# Nanobody variants against a Fibrobacter conserved domain protein

The target is a conserved domain protein from Fibrobacter, possibly a single domain of it.

Target sequence: MAFVSIGQKYGFVSAGDVFRKRLADAHAETQKVRDELNKAEAEKLETARALFKDGVPLETLILRFNLTKDQIIP

Starting nanobody, numbered sequentially: EVQLVESGGGLVQPGRSLTLSCAASGFTVSRYYMGWYRQAPGKQRELVAAIFGDYTFYADSVKGRFTISRDNAKNSIYLQMNSLRPEDTALYYCAAFLRIGGRYTYYWGQGTQVTVSS

Backbone model:
Amino acid sequence: MAFVSIGQKYGFVSAGDVFRKRLADAHAETQKVRDELNKAEAEKLETARALFKDGVPLETLILRFNLTKDQIIP
Amino acid sequence: EVQLVESGGGLVQPGRSLTLSCAASGFTVSRYYMGWYRQAPGKQRELVAAIFGDYTFYADSVKGRFTISRDNAKNSIYLQMNSLRPEDTALYYCAAFLRIGGRYTYYWGQGTQVTVSS
Repeated sequence: MAFVSIGQKYGFVSAGDVFRKRLADAHAETQKVRDELNKAEAEKLETARALFKDGVPLETLILRFNLTKDQIIP
Repeated sequence: EVQLVESGGGLVQPGRSLTLSCAASGFTVSRYYMGWYRQAPGKQRELVAAIFGDYTFYADSVKGRFTISRDNAKNSIYLQMNSLRPEDTALYYCAAFLRIGGRYTYYWGQGTQVTVSS
């Protein structure tokens, strides 16, 4: 008859393991936010370019969208 | 599937008002550039009003008379057209500028006719 300790059968999570998981979760959340911001900036740029082609004044797009002329007309 | 369905067009006398509606499906109206465009016979399609986030734009010919708005709960945009003039006569289109499959492109509704005549 084989005996197995409770720790071996169910596993135990060290304090260091808890800390590392919490840090990894925080990093993943930070990266998710950065990715969404980058996507939003790309959408804003493409929208400004479309509005310019549709006749919205360039100066309005520079000011309102916080972009440069070269970004709108590359 | 992206769909834009316009309604509210009609025949009205000068000086009267109309409200155009555009019901959207397949995307969230608050996230993207949307606009009202119009095309009169023999003319090119022109931007009338646009909405993107908190930014709104109006063509000079309609400023002070037309108002674009968004209702997120109904996933719709509207164009309130006051003090209508014969030169406002056109087929009015709702449009959205979306990225689907890695490319930005316009999606258009079928259009709703507005005719301003005595």

All structures and outcomes here are computed predictions, and none has been checked by experiment.

## 1. F52Y+Y104K+Y106R

F52Y+Y104K+Y106R outperforms the start in silico and becomes the working design. In the binder's CDR3, K104 trades tyrosine's packing against target E43 for a salt bridge, while R106 turns a hydrogen bond to target D54 into a salt bridge. Binder R99 also engages target E43 and E46. In CDR2, Y52 keeps target T47 and F65 but loses K44. Matching the acidic surface with positive charge plausibly helps, though no change is isolated.

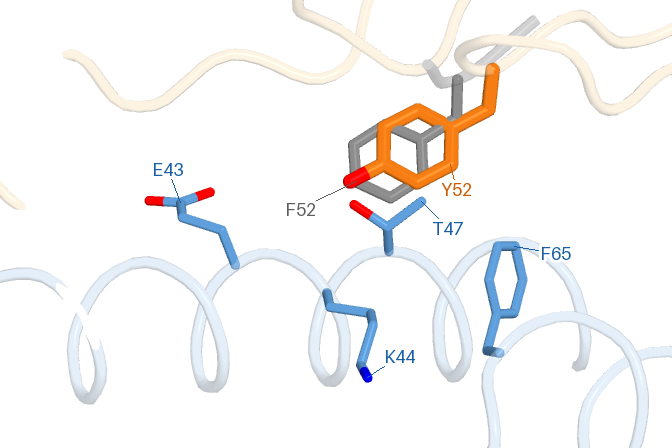
Binder F52Y beside target E43, K44, T47 and F65, with the old side chain gray, the new one orange and target residues blue. Only one of the repeated predictions is pictured each time, with dashes for its possible hydrogen bonds; a bond that most other predictions lack is treated as absent in the text.

## 2. Y52F

With Y52F alone, the modelled interface deteriorates, so Y52 stays. Either ring rests against target T47 and F65. The hydroxyl is evidently favored in this background, but the contacts do not show why.

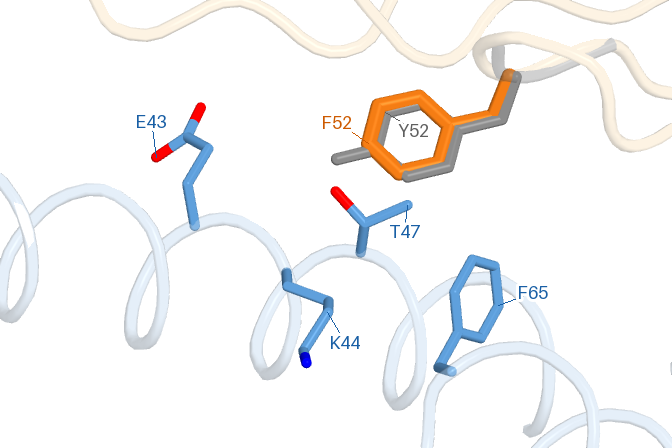
Binder Y52F with target E43, K44, T47 and F65.

## 3. Y52Q

Y52Q also underperforms the working design in silico. The variant cannot be placed reliably on the target, so its contacts are unknown. A flexible, polar glutamine is probably a poor substitute for a broad ring lying over target T47 and F65.

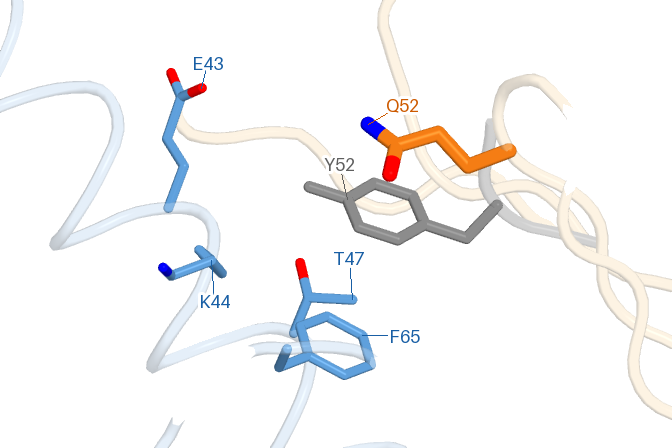
Binder Y52Q near target E43, K44, T47 and F65.

## 4. Y55F

The modelled interface improves with Y55F, and the change is carried forward. This CDR2 ring lies against target L51, T60, R64 and F65 both before and after, while binder F97 gains contact with target E46. Leucine, phenylalanine and the aliphatic stem of arginine can form a largely nonpolar seat, which may suit a ring with no hydroxyl to desolvate.

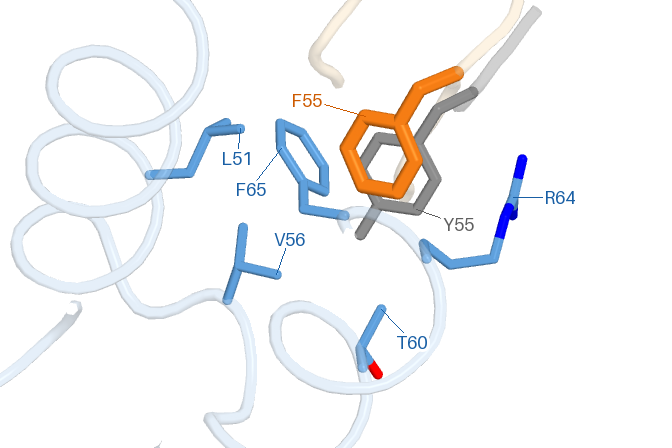
Binder Y55F among target L51, V56, T60, R64 and F65.

## 5. Y52H

Y52H underperforms by a wide margin in silico. Histidine still meets target T47 but loses F65. The effect extends to CDR3, where K104 loses its salt bridge to target E43 and R106 its hydrogen bond to the backbone of target A50. The smaller, more polar ring may seat the whole binding face less well.

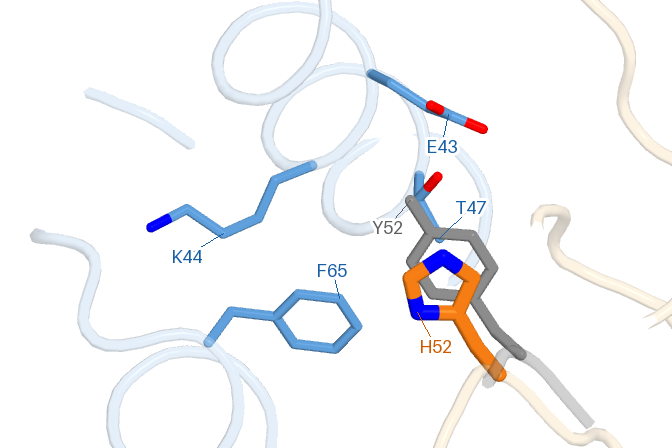
Binder Y52H alongside target E43, K44, T47 and F65.

## 6. Y33R+Y52F+F97W

With Y33R+Y52F+F97W, the modelled interface deteriorates sharply, and no dependable binding arrangement emerges. In the working design, Y33 of CDR1 covers target T47, A50 and L51 and hydrogen-bonds to target D54, while F97 of CDR3 meets target E46, T47 and A50. Charge and extra bulk could both be awkward against this helix, and Y52F has already been unfavorable alone.

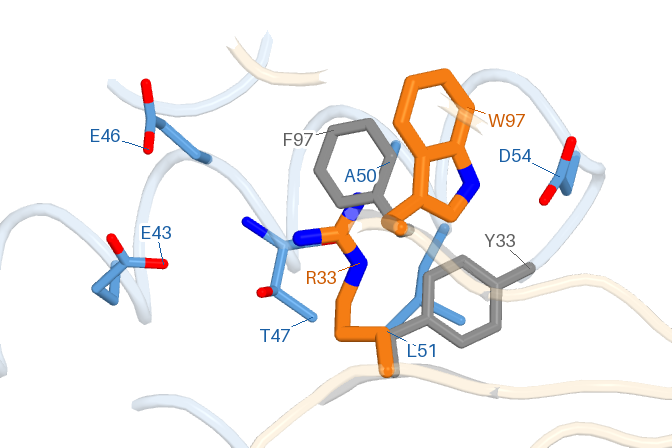
Binder Y33R and F97W, laid onto the earlier design's pose, with target E43, E46, T47, A50, L51 and D54.

## 7. Y33F+Y52T+F55L

Y33F+Y52T+F55L heavily underperforms in silico, leaving the nanobody's placement uncertain. It removes the hydroxyl that binder Y33 offers target D54, along with the CDR2 rings that meet target F65. Lost aromatic surface is a reasonable suspect, although the individual costs cannot be separated.

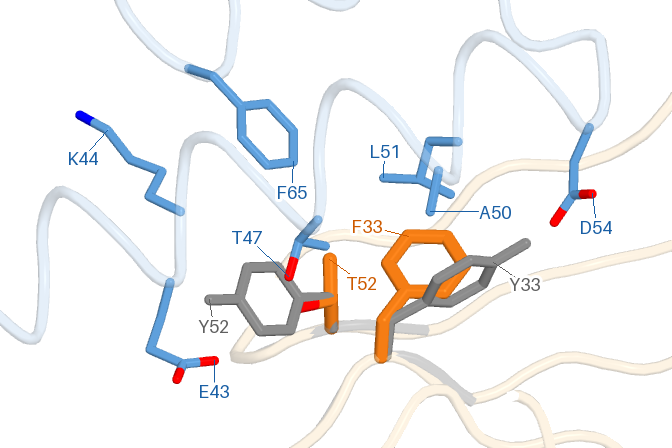
Binder Y33F and Y52T, superimposed on the earlier design's pose, near target T47, A50, L51, D54 and F65.

## 8. F55E+F57Y+R99N

The modelled interface deteriorates greatly with F55E+F57Y+R99N, again without a trustworthy docked structure. Previously, binder F55 sat against target L51 and F65, binder F57 touched the target loop at V56 and P57, and binder R99 paired with target E46. A carboxylate in the nonpolar seat is probably costly, and asparagine cannot make a salt bridge, but neither explanation is tested alone.

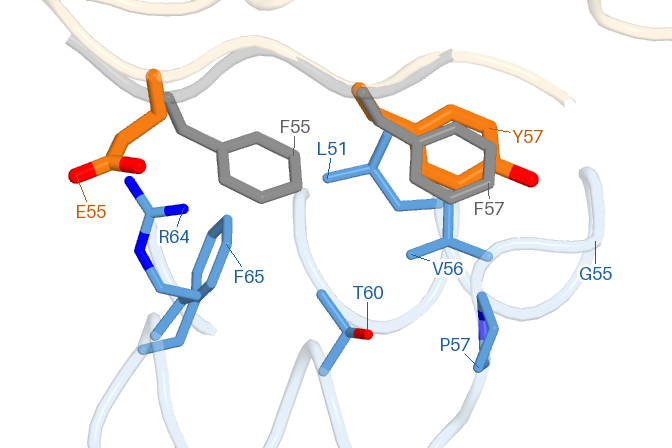
Binder F55E and F57Y, laid onto the earlier design's pose, with target L51, V56, P57, T60, R64 and F65.

## 9. Y52F+G53R+K104Y

Y52F+G53R+K104Y outperforms the working design in silico and replaces it. Where glycine made no lasting contact, R53 of CDR2 hydrogen-bonds to the backbone of target A40 and forms a salt bridge with target E43. Binder F52 keeps target T47 and F65 and adds E43 and K44. Binder Y104 stays against target E46 but gives up lysine's bridge to E43, and binder R99 loses its bridge to E46.

In effect, the pairing with target E43 moves from CDR3 to CDR2. Since Y52F alone was unfavorable, the arginine is an attractive explanation, but the gain belongs to the combination.

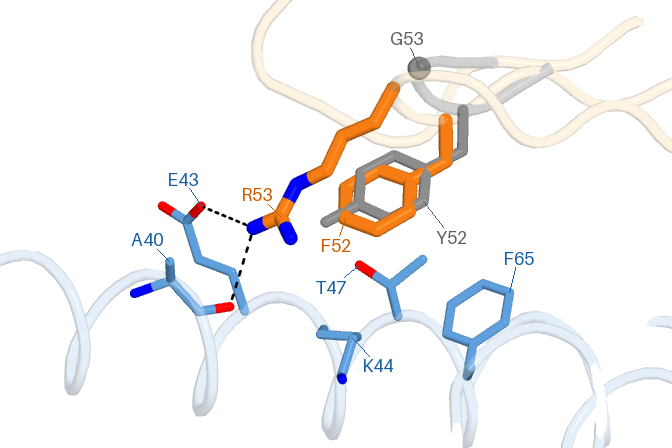
Binder Y52F and G53R with target A40, E43, K44, T47 and F65.

## 10. T105D

T105D leaves the modelled interface essentially unchanged and is not kept. Neither threonine nor aspartate at this CDR3 position makes a persistent contact with the target, which probably explains why the added negative charge is tolerated.

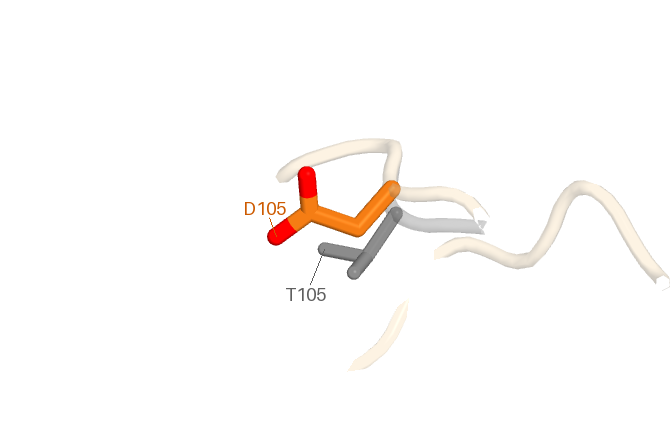
Binder T105D, with no target residue close enough to be drawn.

## 11. F55K+F97S+R106K

In silico, F55K+F97S+R106K underperforms severely. Binder K55 retains target R64 and F65 but loses L51 and T60, and binder S97 gives up the ring's packing on target E46, T47 and A50. Binder K106 preserves the salt bridge to target D54 without arginine's hydrogen bond to the A50 backbone.

Nearby, binder T56 gains a backbone hydrogen bond to target R64, and binder F57 exchanges target P57 for L51 and R64. These adjustments apparently cannot make up for the losses.

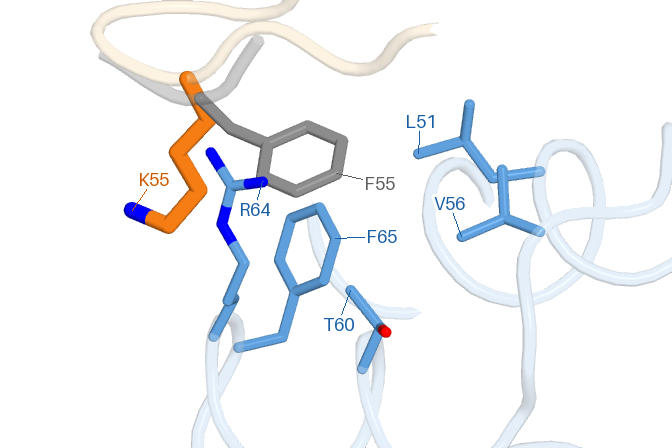
Binder F55K among target L51, V56, T60, R64 and F65.

## 12. R53S+D54G+F97P

With R53S+D54G+F97P in the binder, the modelled interface deteriorates markedly. Binder S53 loses arginine's links to target A40 and E43, binder P97 only grazes target A50, and binder F52 leaves target K44. Replacing the binder's own D54 with glycine turns a glancing contact with target R64 into a backbone hydrogen bond, and binder R99 regains target E46. The losses along the helix seem to outweigh these gains, and proline may also distort CDR3.

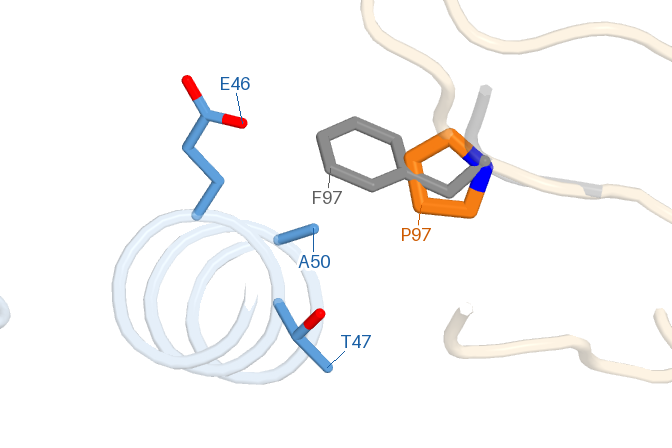
Binder F97P facing target E46, T47 and A50.

## 13. R31G+Y33G+Y104M

R31G+Y33G+Y104M performs about level with the working design in silico and is not adopted. Binder position 31 remains marginal to target E43, and M104 meets target E46 as tyrosine did. Binder G33 merely brushes target T47, giving up the ring's packing and its hydrogen bond to target D54. Binder R53 also loses its salt bridge to target E43, while binder F97 exchanges target E46 for L51. The contacts do not explain why so much loss costs so little.

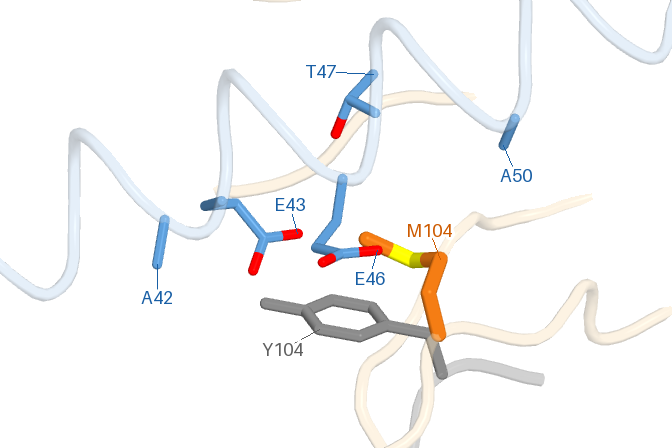
Binder Y104M near target A42, E43, E46, T47 and A50.

## 14. R31N+R53K+Y104I

The modelled interface deteriorates steeply with R31N+R53K+Y104I, and the nanobody shifts on the target. Neither N31 nor K53 holds a stable contact, although binder I104 lies against target E43 and E46 and makes a backbone hydrogen bond to E46. Binder Y33 leaves target A50 and D54 and picks up F65, and binder F52 loses target K44. New contacts from binder F97 and R99 do not rescue the variant. Lysine keeps the charge at 53, so arginine's reach and hydrogen-bonding geometry may matter.

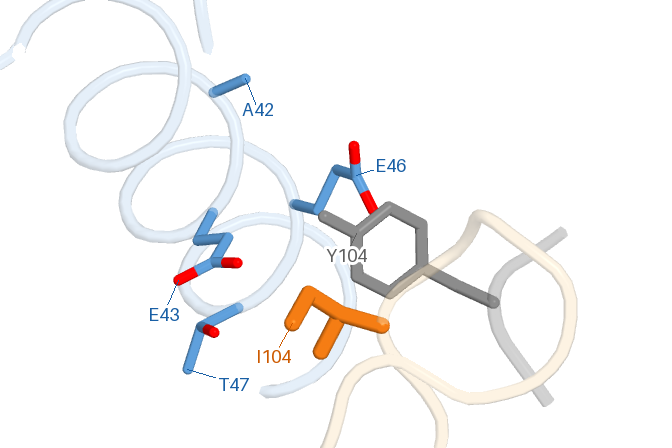
Binder Y104I beside target A42, E43, E46 and T47.

## 15. Y33W+F57L+F97L

Y33W+F57L+F97L strongly underperforms in silico and settles into no convincing orientation. Tryptophan may crowd the site of binder Y33 at target T47, A50 and L51. The leucines offer less flat surface than the rings they replace, at 57 against the target loop and at 97 against the helix. Any of these could contribute.

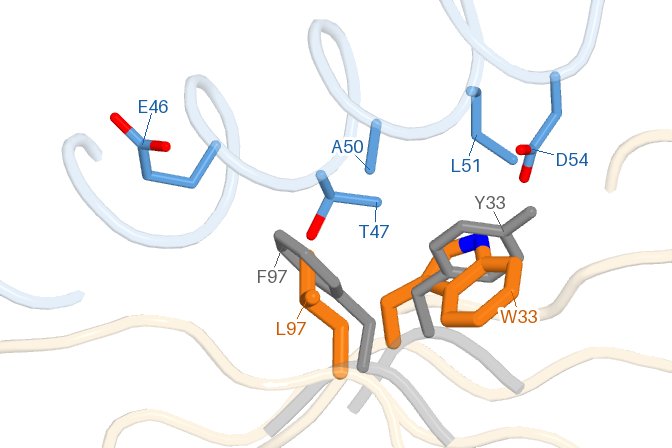
Binder Y33W and F97L, overlaid on the earlier design's pose, with target E46, T47, A50, L51 and D54.

## 16. R31K

R31K makes little difference in silico, and R31 stays. Both side chains only skim target E43, consistent with a CDR1 position at the rim of the interface.

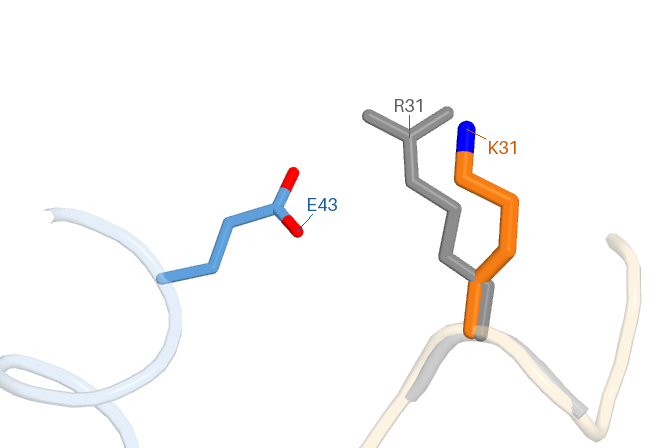
Binder R31K next to target E43.

## 17. F57H

The modelled interface holds about steady with F57H, which is not carried forward. Histidine keeps target V56 and loses P57, while binder Y104 gains contact with target E43. This site appears more tolerant of a small polar ring than binder position 52.

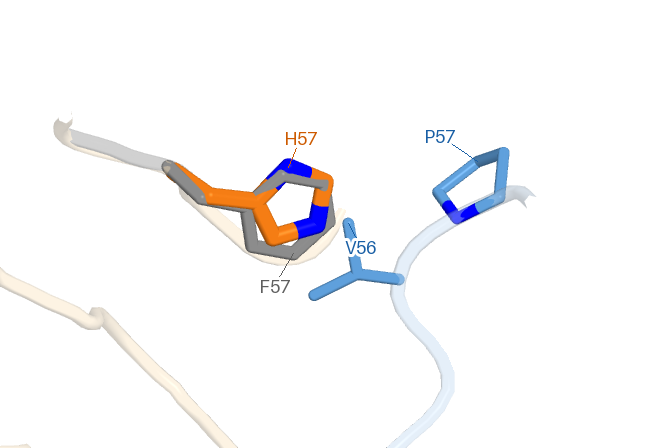
Binder F57H beside target V56 and P57.

## The final design and what the target wants

The best design is variant 9, which differs from the start by G53R+Y55F+Y106R, positions 52 and 104 having returned to their starting residues. It far outperforms the start in silico, although its interface is predicted with only moderate confidence.

Final sequence: EVQLVESGGGLVQPGRSLTLSCAASGFTVSRYYMGWYRQAPGKQRELVAAIFRDFTFYADSVKGRFTISRDNAKNSIYLQMNSLRPEDTALYYCAAFLRIGGRYTRYWGQGTQVTVSS

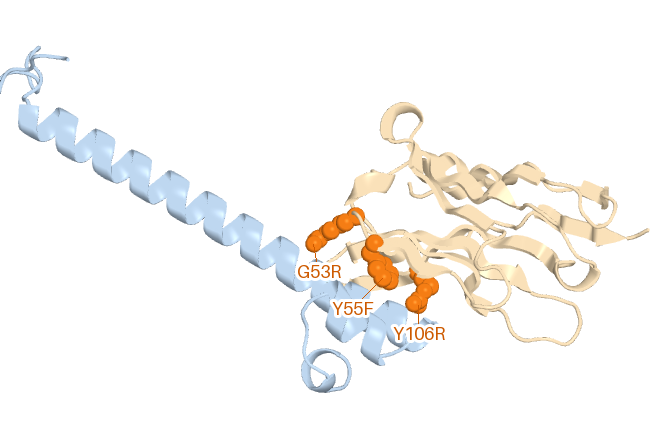
The whole final complex, with the target pale blue, the binder pale orange and side chains that differ from the start as orange spheres.

The predictions favor an aromatic center flanked by arginines that reach acidic target residues. Binder position 55 prefers phenylalanine to tyrosine against target L51, T60, R64 and F65. Position 52 wants tyrosine or phenylalanine over target T47 and F65, with tyrosine ahead in the direct comparison. Binder F97 covers target E46, T47 and A50, and every variant replacing it fares much worse, though always alongside other changes.

At the flanks, binder R53 links to target A40 and E43, and binder R106 to target A50 and D54. Support for both comes from combined changes. Binder Y33 and framework Y37 and L47 also surround target D54, although Y33 is dispensable in one combination.

Binder positions 31, 57 and 105 tolerate the single changes tried, and 104 accommodates several side chains. The predictions argue against glutamine or histidine at 52 and, less directly, against charge at 55, arginine or tryptophan at 33, and shortening R53.